A helical tryptophan is the landmark of this site, offering a broad aromatic face beside a patch of strands rich in histidines and hydrophobic side chains. It belongs to the target, a bacterial MmcQ/YjbR family DNA-binding protein.

Target sequence: MRANDFRRIALRMTDAIEGAHMGHPDFRVNGRIFATLHPDNKYGMVKLTPDAQQKFVRENPSSFTPENGAWGRQGCTRVQLTAVDEDTLGEAMTLAWQDAVKKRAAGRSKIKRPASPRRPSRKR

Starting minibinder, 64 residues: QYFATLEEAIKYYEELEKEESDKEVKAKIKEIIKELKSLKNKGKKTISKSAYKKMFLFFFMFGQ

Predicted starting complex, target first:
Amino acid sequence: MRANDFRRIALRMTDAIEGAHMGHPDFRVNGRIFATLHPDNKYGMVKLTPDAQQKFVRENPSSFTPENGAWGRQGCTRVQLTAVDEDTLGEAMTLAWQDAVKKRAAGRSKIKRPASPRRPSRKR
Amino acid sequence: QYFATLEEAIKYYEELEKEESDKEVKAKIKEIIKELKSLKNKGKKTISKSAYKKMFLFFFMFGQ
């Protein structure tokens, strides 16, 4: 699959919208990010519960890999776009979306991005 | 570049940590601050790929 296919599948989720963080696309429901596209790699990312992540990694090890260390233990999951099929990605995306909807109801803390890039190298 | 300087990035995350009430999220913010300060102490002027990746993952996992 390609990045645009990942994007299409993420935006099929109810109330999903596309946003950005640090200049990279992300996919949100009610302000909560459930998926993103990695900036310099050929993979997407989804937030899964640890139990869902374990299942997808076990059953589809070429397509789903936990992120390193504590990130992976908290559900951050790499999606290999060149290996994953649409139906399997759709299932993972649905679970990521469901988890984000659930956590919205729990009143999670807000982490705000900087208002905008101040001007690192503006002049051309 | 998302931040103009290491000092700007450090200041941002220090303020974010002060406002955060979730203990686990605060720990992740502290981890980022520690790496950025290490870069500054080594005389680096820009955010390393490693620090950038941690910042990216932090926003993905905990940001809005």

Every structure and effect here comes from computation, with nothing measured.

The binder initially docks mainly through helix 3, from Y52 to F62, with L57, F58, M61 and F62 around that tryptophan, target W71. Each candidate makes substitutions in the template, the best binder so far. Residues are the binder's unless marked as the target's.

## Candidate 1

Under K28H, the interface is predicted to become stronger. In helix 2, lysine only leans on target W71. Histidine keeps that contact, reaches target A70 and hydrogen-bonds to target Q74, so a compact polar ring seems to suit this edge. H28 joins the template.

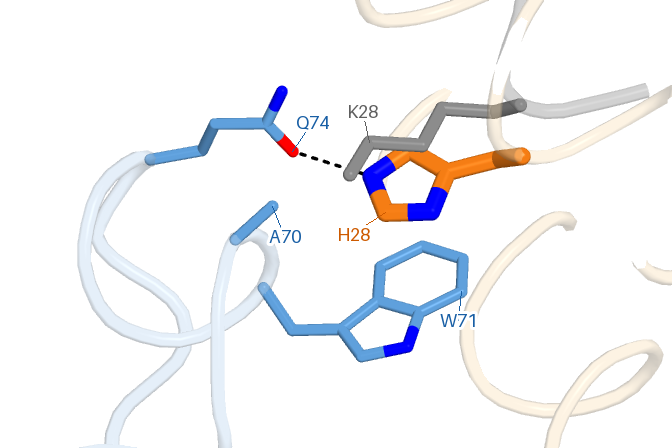
K28H beside target A70, W71 and Q74, with the old side chain gray, the new one orange and target residues blue. Each close-up shows one of several predicted models, with close polar atoms joined by dashes; a bond that most other predictions lack is treated as absent in the text.

## Candidate 2

For A27L/H28L/F56Y/F59P, the computed call is strongly unfavorable, and no reliable docked structure emerges. The set removes H28 and alters two rings lying against target H21. Proline probably distorts helix 3, though its effect cannot be separated from the others.

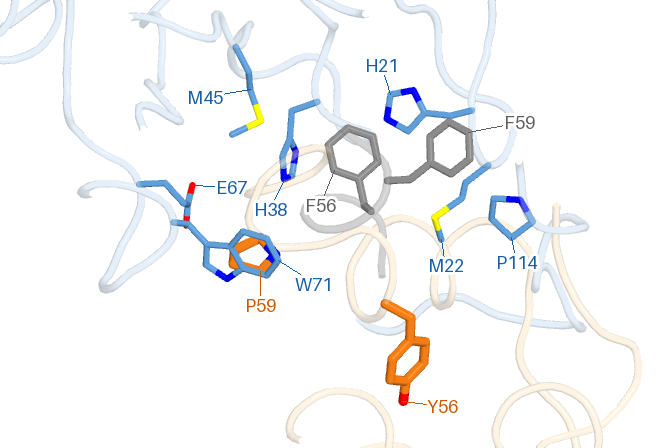
F56Y and F59P overlaid on the template's pose, near target H21, M22, H38 and P114.

## Candidate 3

The I47P/L57F/F60Y variant is a drop, expected to bind far worse. In the template, F60 nestles among target strand residues, including I33, T36 and M45, while L57 meets target M45, E67 and W71. Enlarging both may crowd the site, but the variant's placement is too uncertain to tell.

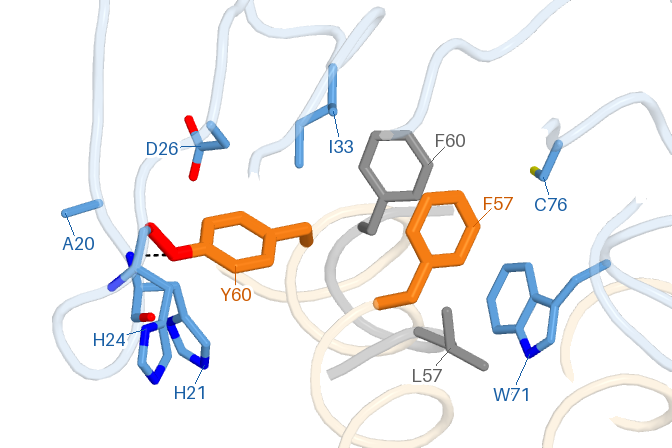
F60Y and L57F with target H21, H24, I33, W71 and C76.

## Candidate 4

The Y12S/I47V/F59M/F60L form is predicted to perform far worse than the template, with no settled binding mode. It gives up the rings of Y12 and F59 against target P114, and that of F60 against the strands. Lost aromatic surface is a plausible cause.

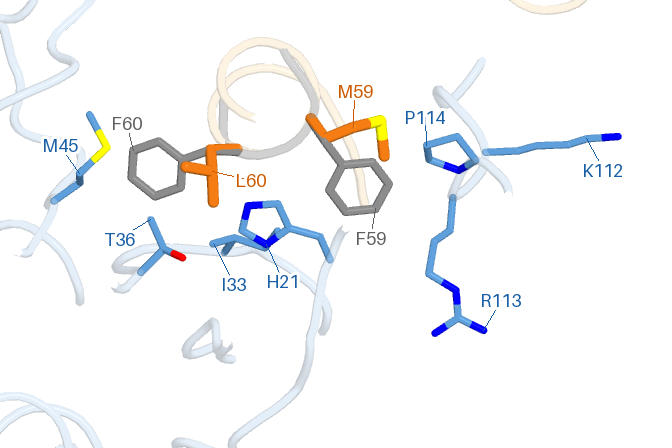
F60L and F59M overlaid on the template's pose, near target H21, I33, M45 and P114.

## Candidate 5

With Q1N/A4K/K53Y, the modelled interface becomes stronger. K53 in helix 3 has no steady partner, whereas tyrosine lies against target P39 and hydrogen-bonds to target H38, E67 and R78. That looks like the main gain, although the N-terminal loop changes too: N1 loses a backbone hydrogen bond to target S116, and K4 grazes the target's tail. All three carry forward.

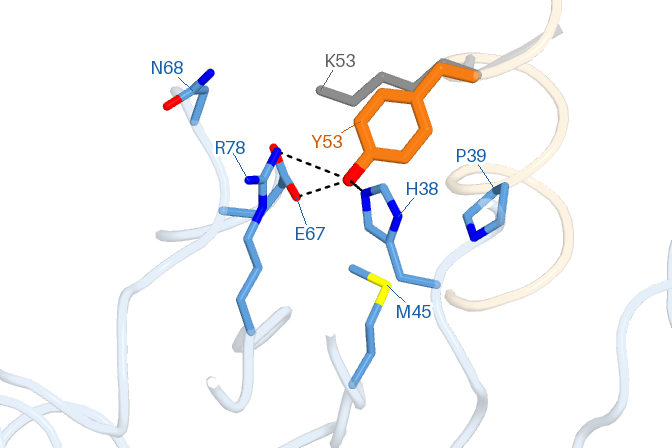
K53Y among target H38, P39, E67 and R78.

## Candidate 6

The prediction for Y12M/M61K/F62W/G63K is strongly unfavorable, and the complex is left unresolved. The template's M61 fits between target K47, W71, Q74 and C76. Lysine there would bring a positive charge near target K47, and the larger W62 may also fit poorly against target W71.

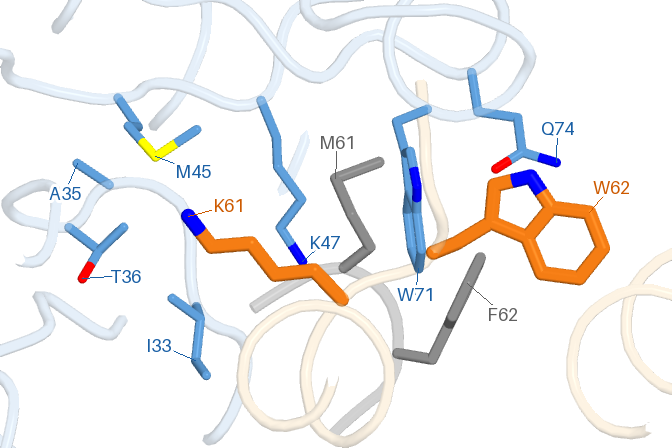
M61K and F62W overlaid on the template's pose, near target K47, W71 and Q74.

## Candidate 7

M61F is a drop, with far worse predicted binding. This substitution alone is enough to leave the binder without a convincing placement. Hydrophobicity is apparently insufficient here: the space between target K47 and W71 seems to suit methionine's slim, flexible chain.

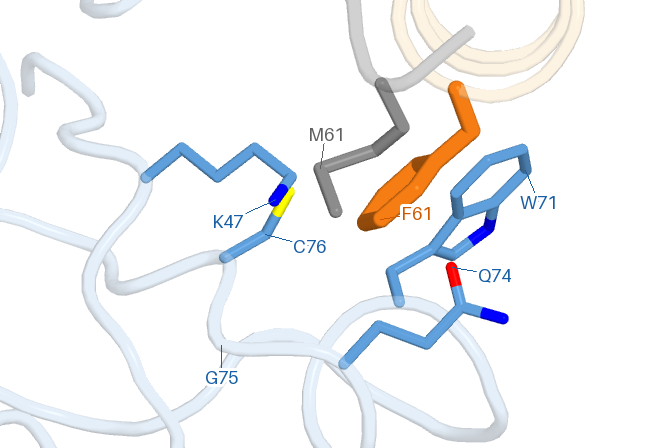
M61F with target K47, W71, Q74 and C76.

## Candidate 8

N1Q/Y53K/F62Y is modelled as performing worse than the template. Restoring K53 removes the tyrosine's hydrogen bonds and puts a like charge near target R78. Y62 gains a hydrogen bond to target Q74 and Q1 touches target A115, but these apparently fail to compensate, which supports the case for Y53.

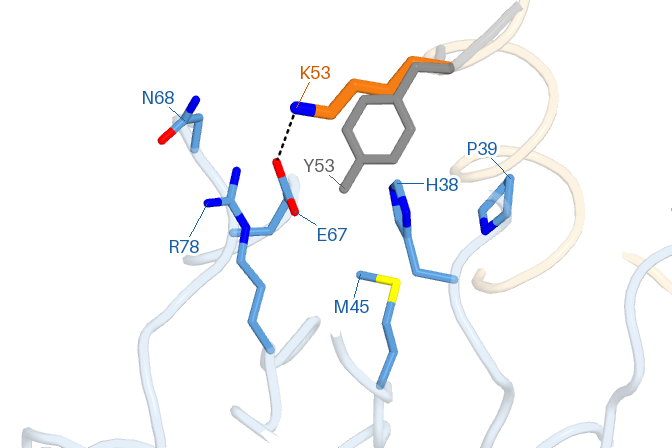
Y53K among target H38, P39, E67 and R78.

## Candidate 9

Under T5S/Y12R/E24D/K44E, the interface is expected to strengthen. The contacts do not explain why. R12 in helix 1 loses the tyrosine's contact with target P114, D24 in helix 2 merely brushes target Q74 where glutamate makes a hydrogen bond, and loop positions 5 and 44 have no steady partner. All four enter the template.

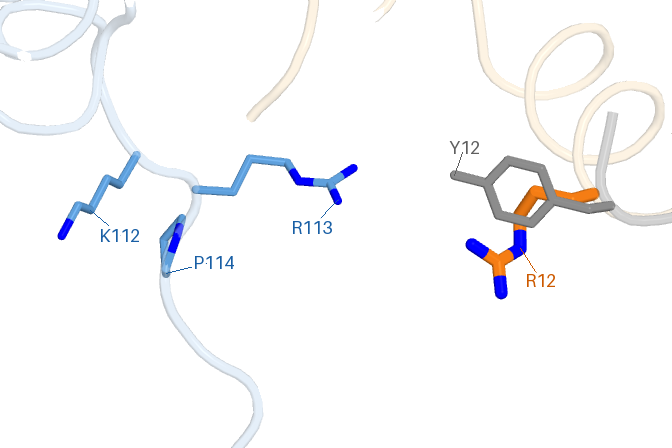
Y12R with target K112, R113 and P114.

## Candidate 10

The computed verdict on Y52F/K54F/F62N is strongly unfavorable, with no dependable pose to inspect. Y52F deletes the hydroxyl that bonds to target H24 and the backbone of target M22. F62N takes a ring away from target W71, which K54 only skims. Either loss could matter.

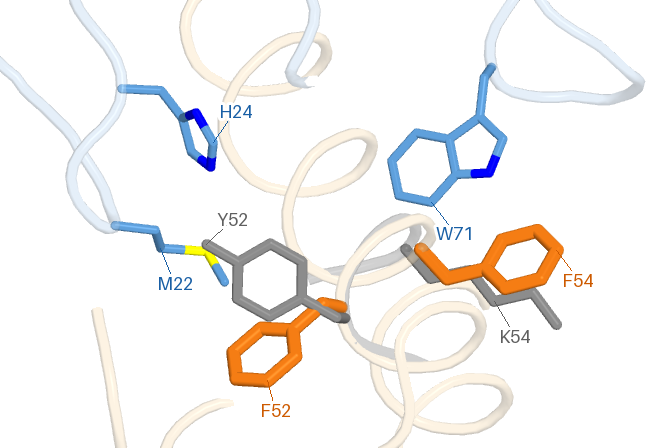
Y52F and K54F overlaid on the template's pose, near target M22, H24 and W71.

## Candidate 11

Y2F/D24G/F56A/M61R is one to drop, predicted to bind far worse. Alanine cannot fill the space F56 occupies among target H21, H24, T36, P39 and M45, and arginine would add positive charge beside target K47. Both are suspects, but the docking is too doubtful to confirm either.

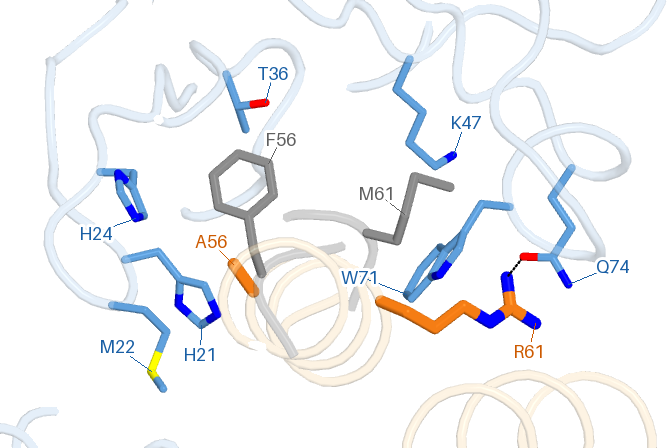
F56A and M61R with target H21, H24, T36, K47 and W71.

## Candidate 12

The Y52F/F56M/F58Y form is computed to fall far below the template. F52 still touches target M22 but loses the tyrosine's hydrogen bonds. M56 reaches target M22 while giving up target H21, T36 and M45, and Y58 all but leaves target W71. The unchanged Y53 also loses its bonds to target H38 and R78, suggesting that these helix 3 residues position one another.

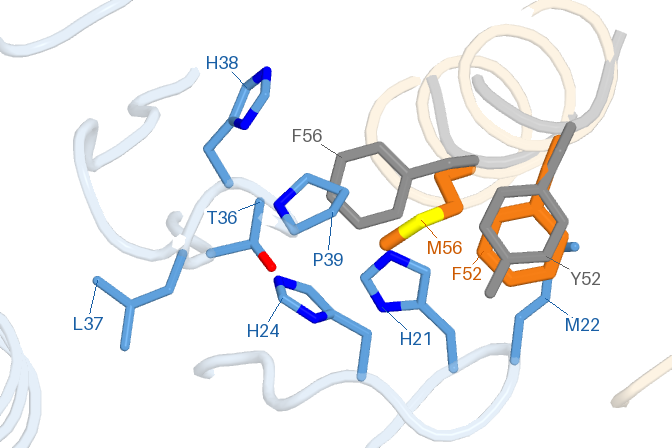
F56M and Y52F with target H21, M22, H24, T36 and P39.

## Candidate 13

With D24N/K54E/F56M, the predicted interface becomes much weaker, and no clear binding mode survives. D24 and K54 make only glancing contacts in the template, so losing the F56 ring is the likeliest cause. The charge reversal at 54 could also contribute.

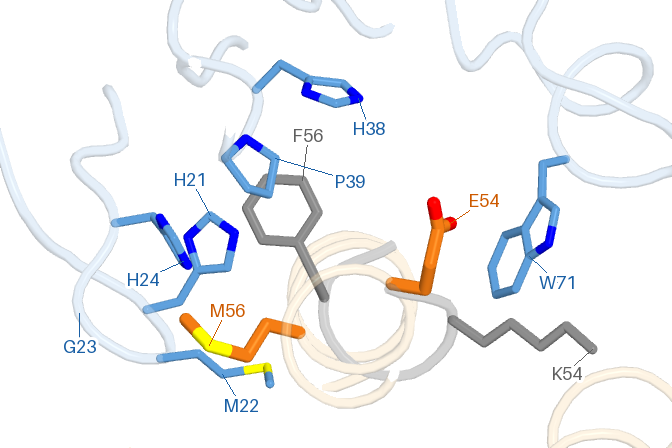
F56M and K54E overlaid on the template's pose, near target H21, H24, P39 and W71.

## Candidate 14

For Y2F/K54R/F56Q/F60S, the modelled call is strongly unfavorable. The two rings that cover the target's strands become smaller polar side chains, and the binder cannot be placed with any certainty. Presumably too little of the hydrophobic center remains.

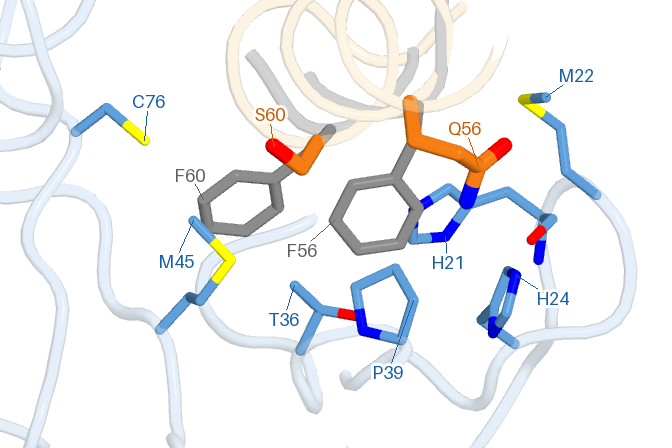
F60S and F56Q overlaid on the template's pose, near target H21, T36, M45 and C76.

## Candidate 15

The K11S/Y13F/L16F variant is a keeper, expected to bind better. None of these helix 1 positions steadily contacts the target before or after, though F60 gains a contact with target H21. The effect may be indirect, perhaps through the binder's own packing. This becomes the template.

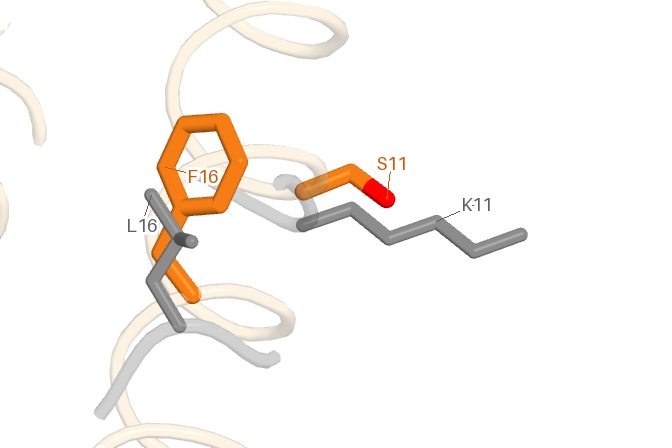
L16F and K11S, with no target residue close enough to draw.

## Candidate 16

F60Y/M61A/Q64E is predicted to perform far worse than the template. Y60 stays in the pocket and adds hydrogen bonds to the backbone of target V46 and K47. A61 keeps its backbone bond to target K47 and touches target W71, but loses methionine's packing against target K47, Q74 and C76. At the C-terminus, E64 trades a backbone bond with target R28 for bonds to target I111 and R113, while H28 loses its bond to target Q74. The new hydrogen bonds apparently cannot offset what is lost.

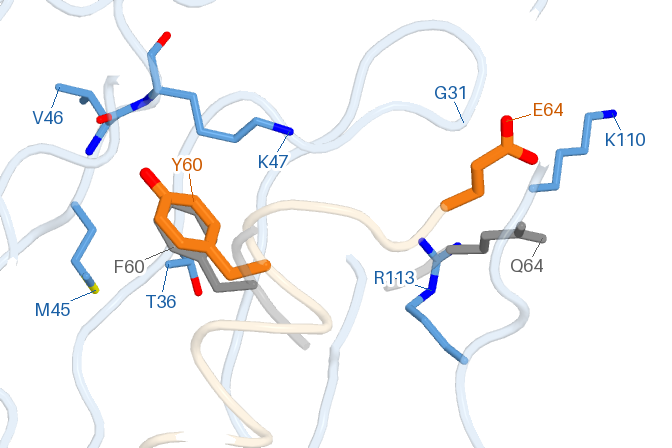
F60Y and Q64E with target T36, M45, V46, K47 and R113.

## Candidate 17

Under E8D/E15D/T46S, the computed interface is about as strong as before. These conservative changes in helix 1 and a loop make no steady target contact either way, and the template stays as it is.

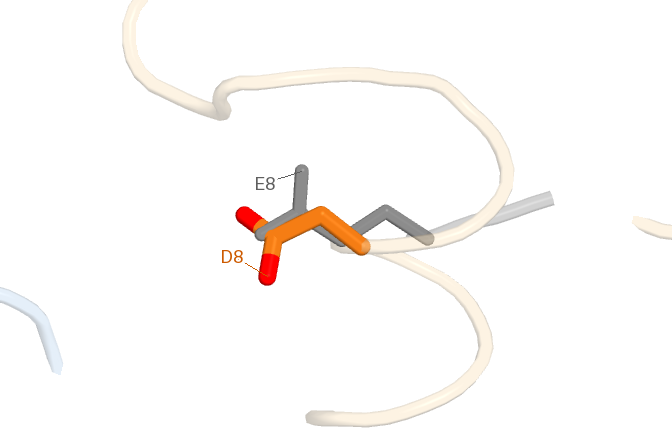
E8D, with no target residue close enough to draw.

## The resulting design

Candidate 15 is the best overall, with a confidently predicted interface that ranks far above the start. It carries Q1N/A4K/T5S/K11S/Y12R/Y13F/L16F/E24D/K28H/K44E/K53Y.

Final sequence: NYFKSLEEAISRFEEFEKEESDKDVKAHIKEIIKELKSLKNKGEKTISKSAYYKMFLFFFMFGQ

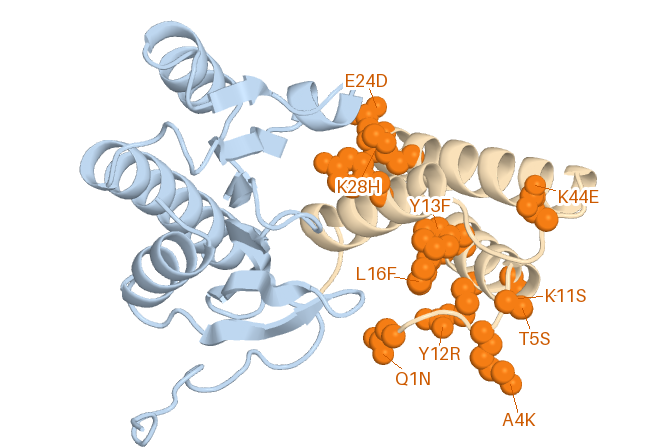
The final complex, with the target pale blue, the binder pale orange and side chains that differ from the start as orange spheres.

The predictions favor a hydrophobic face on helix 3: phenylalanines at 56 and 60 against the target's strands, flexible methionine at 61 beside target K47 and C76, and L57, F58 and F62 around target W71. At the rim they favor rings that also hydrogen-bond, with Y52 toward target M22 and H24, Y53 toward target H38, E67 and R78, and H28 toward target Q74.

They disfavor resizing the central side chains or making them polar, putting proline in helix 3, and placing positive charge near target K47 or R78. Only positions 28 and 61 are tested alone, so the other preferences are inferred from grouped substitutions. On that evidence, the predictions favor keeping the hydrophobic center intact and varying the rim and the scaffold behind it.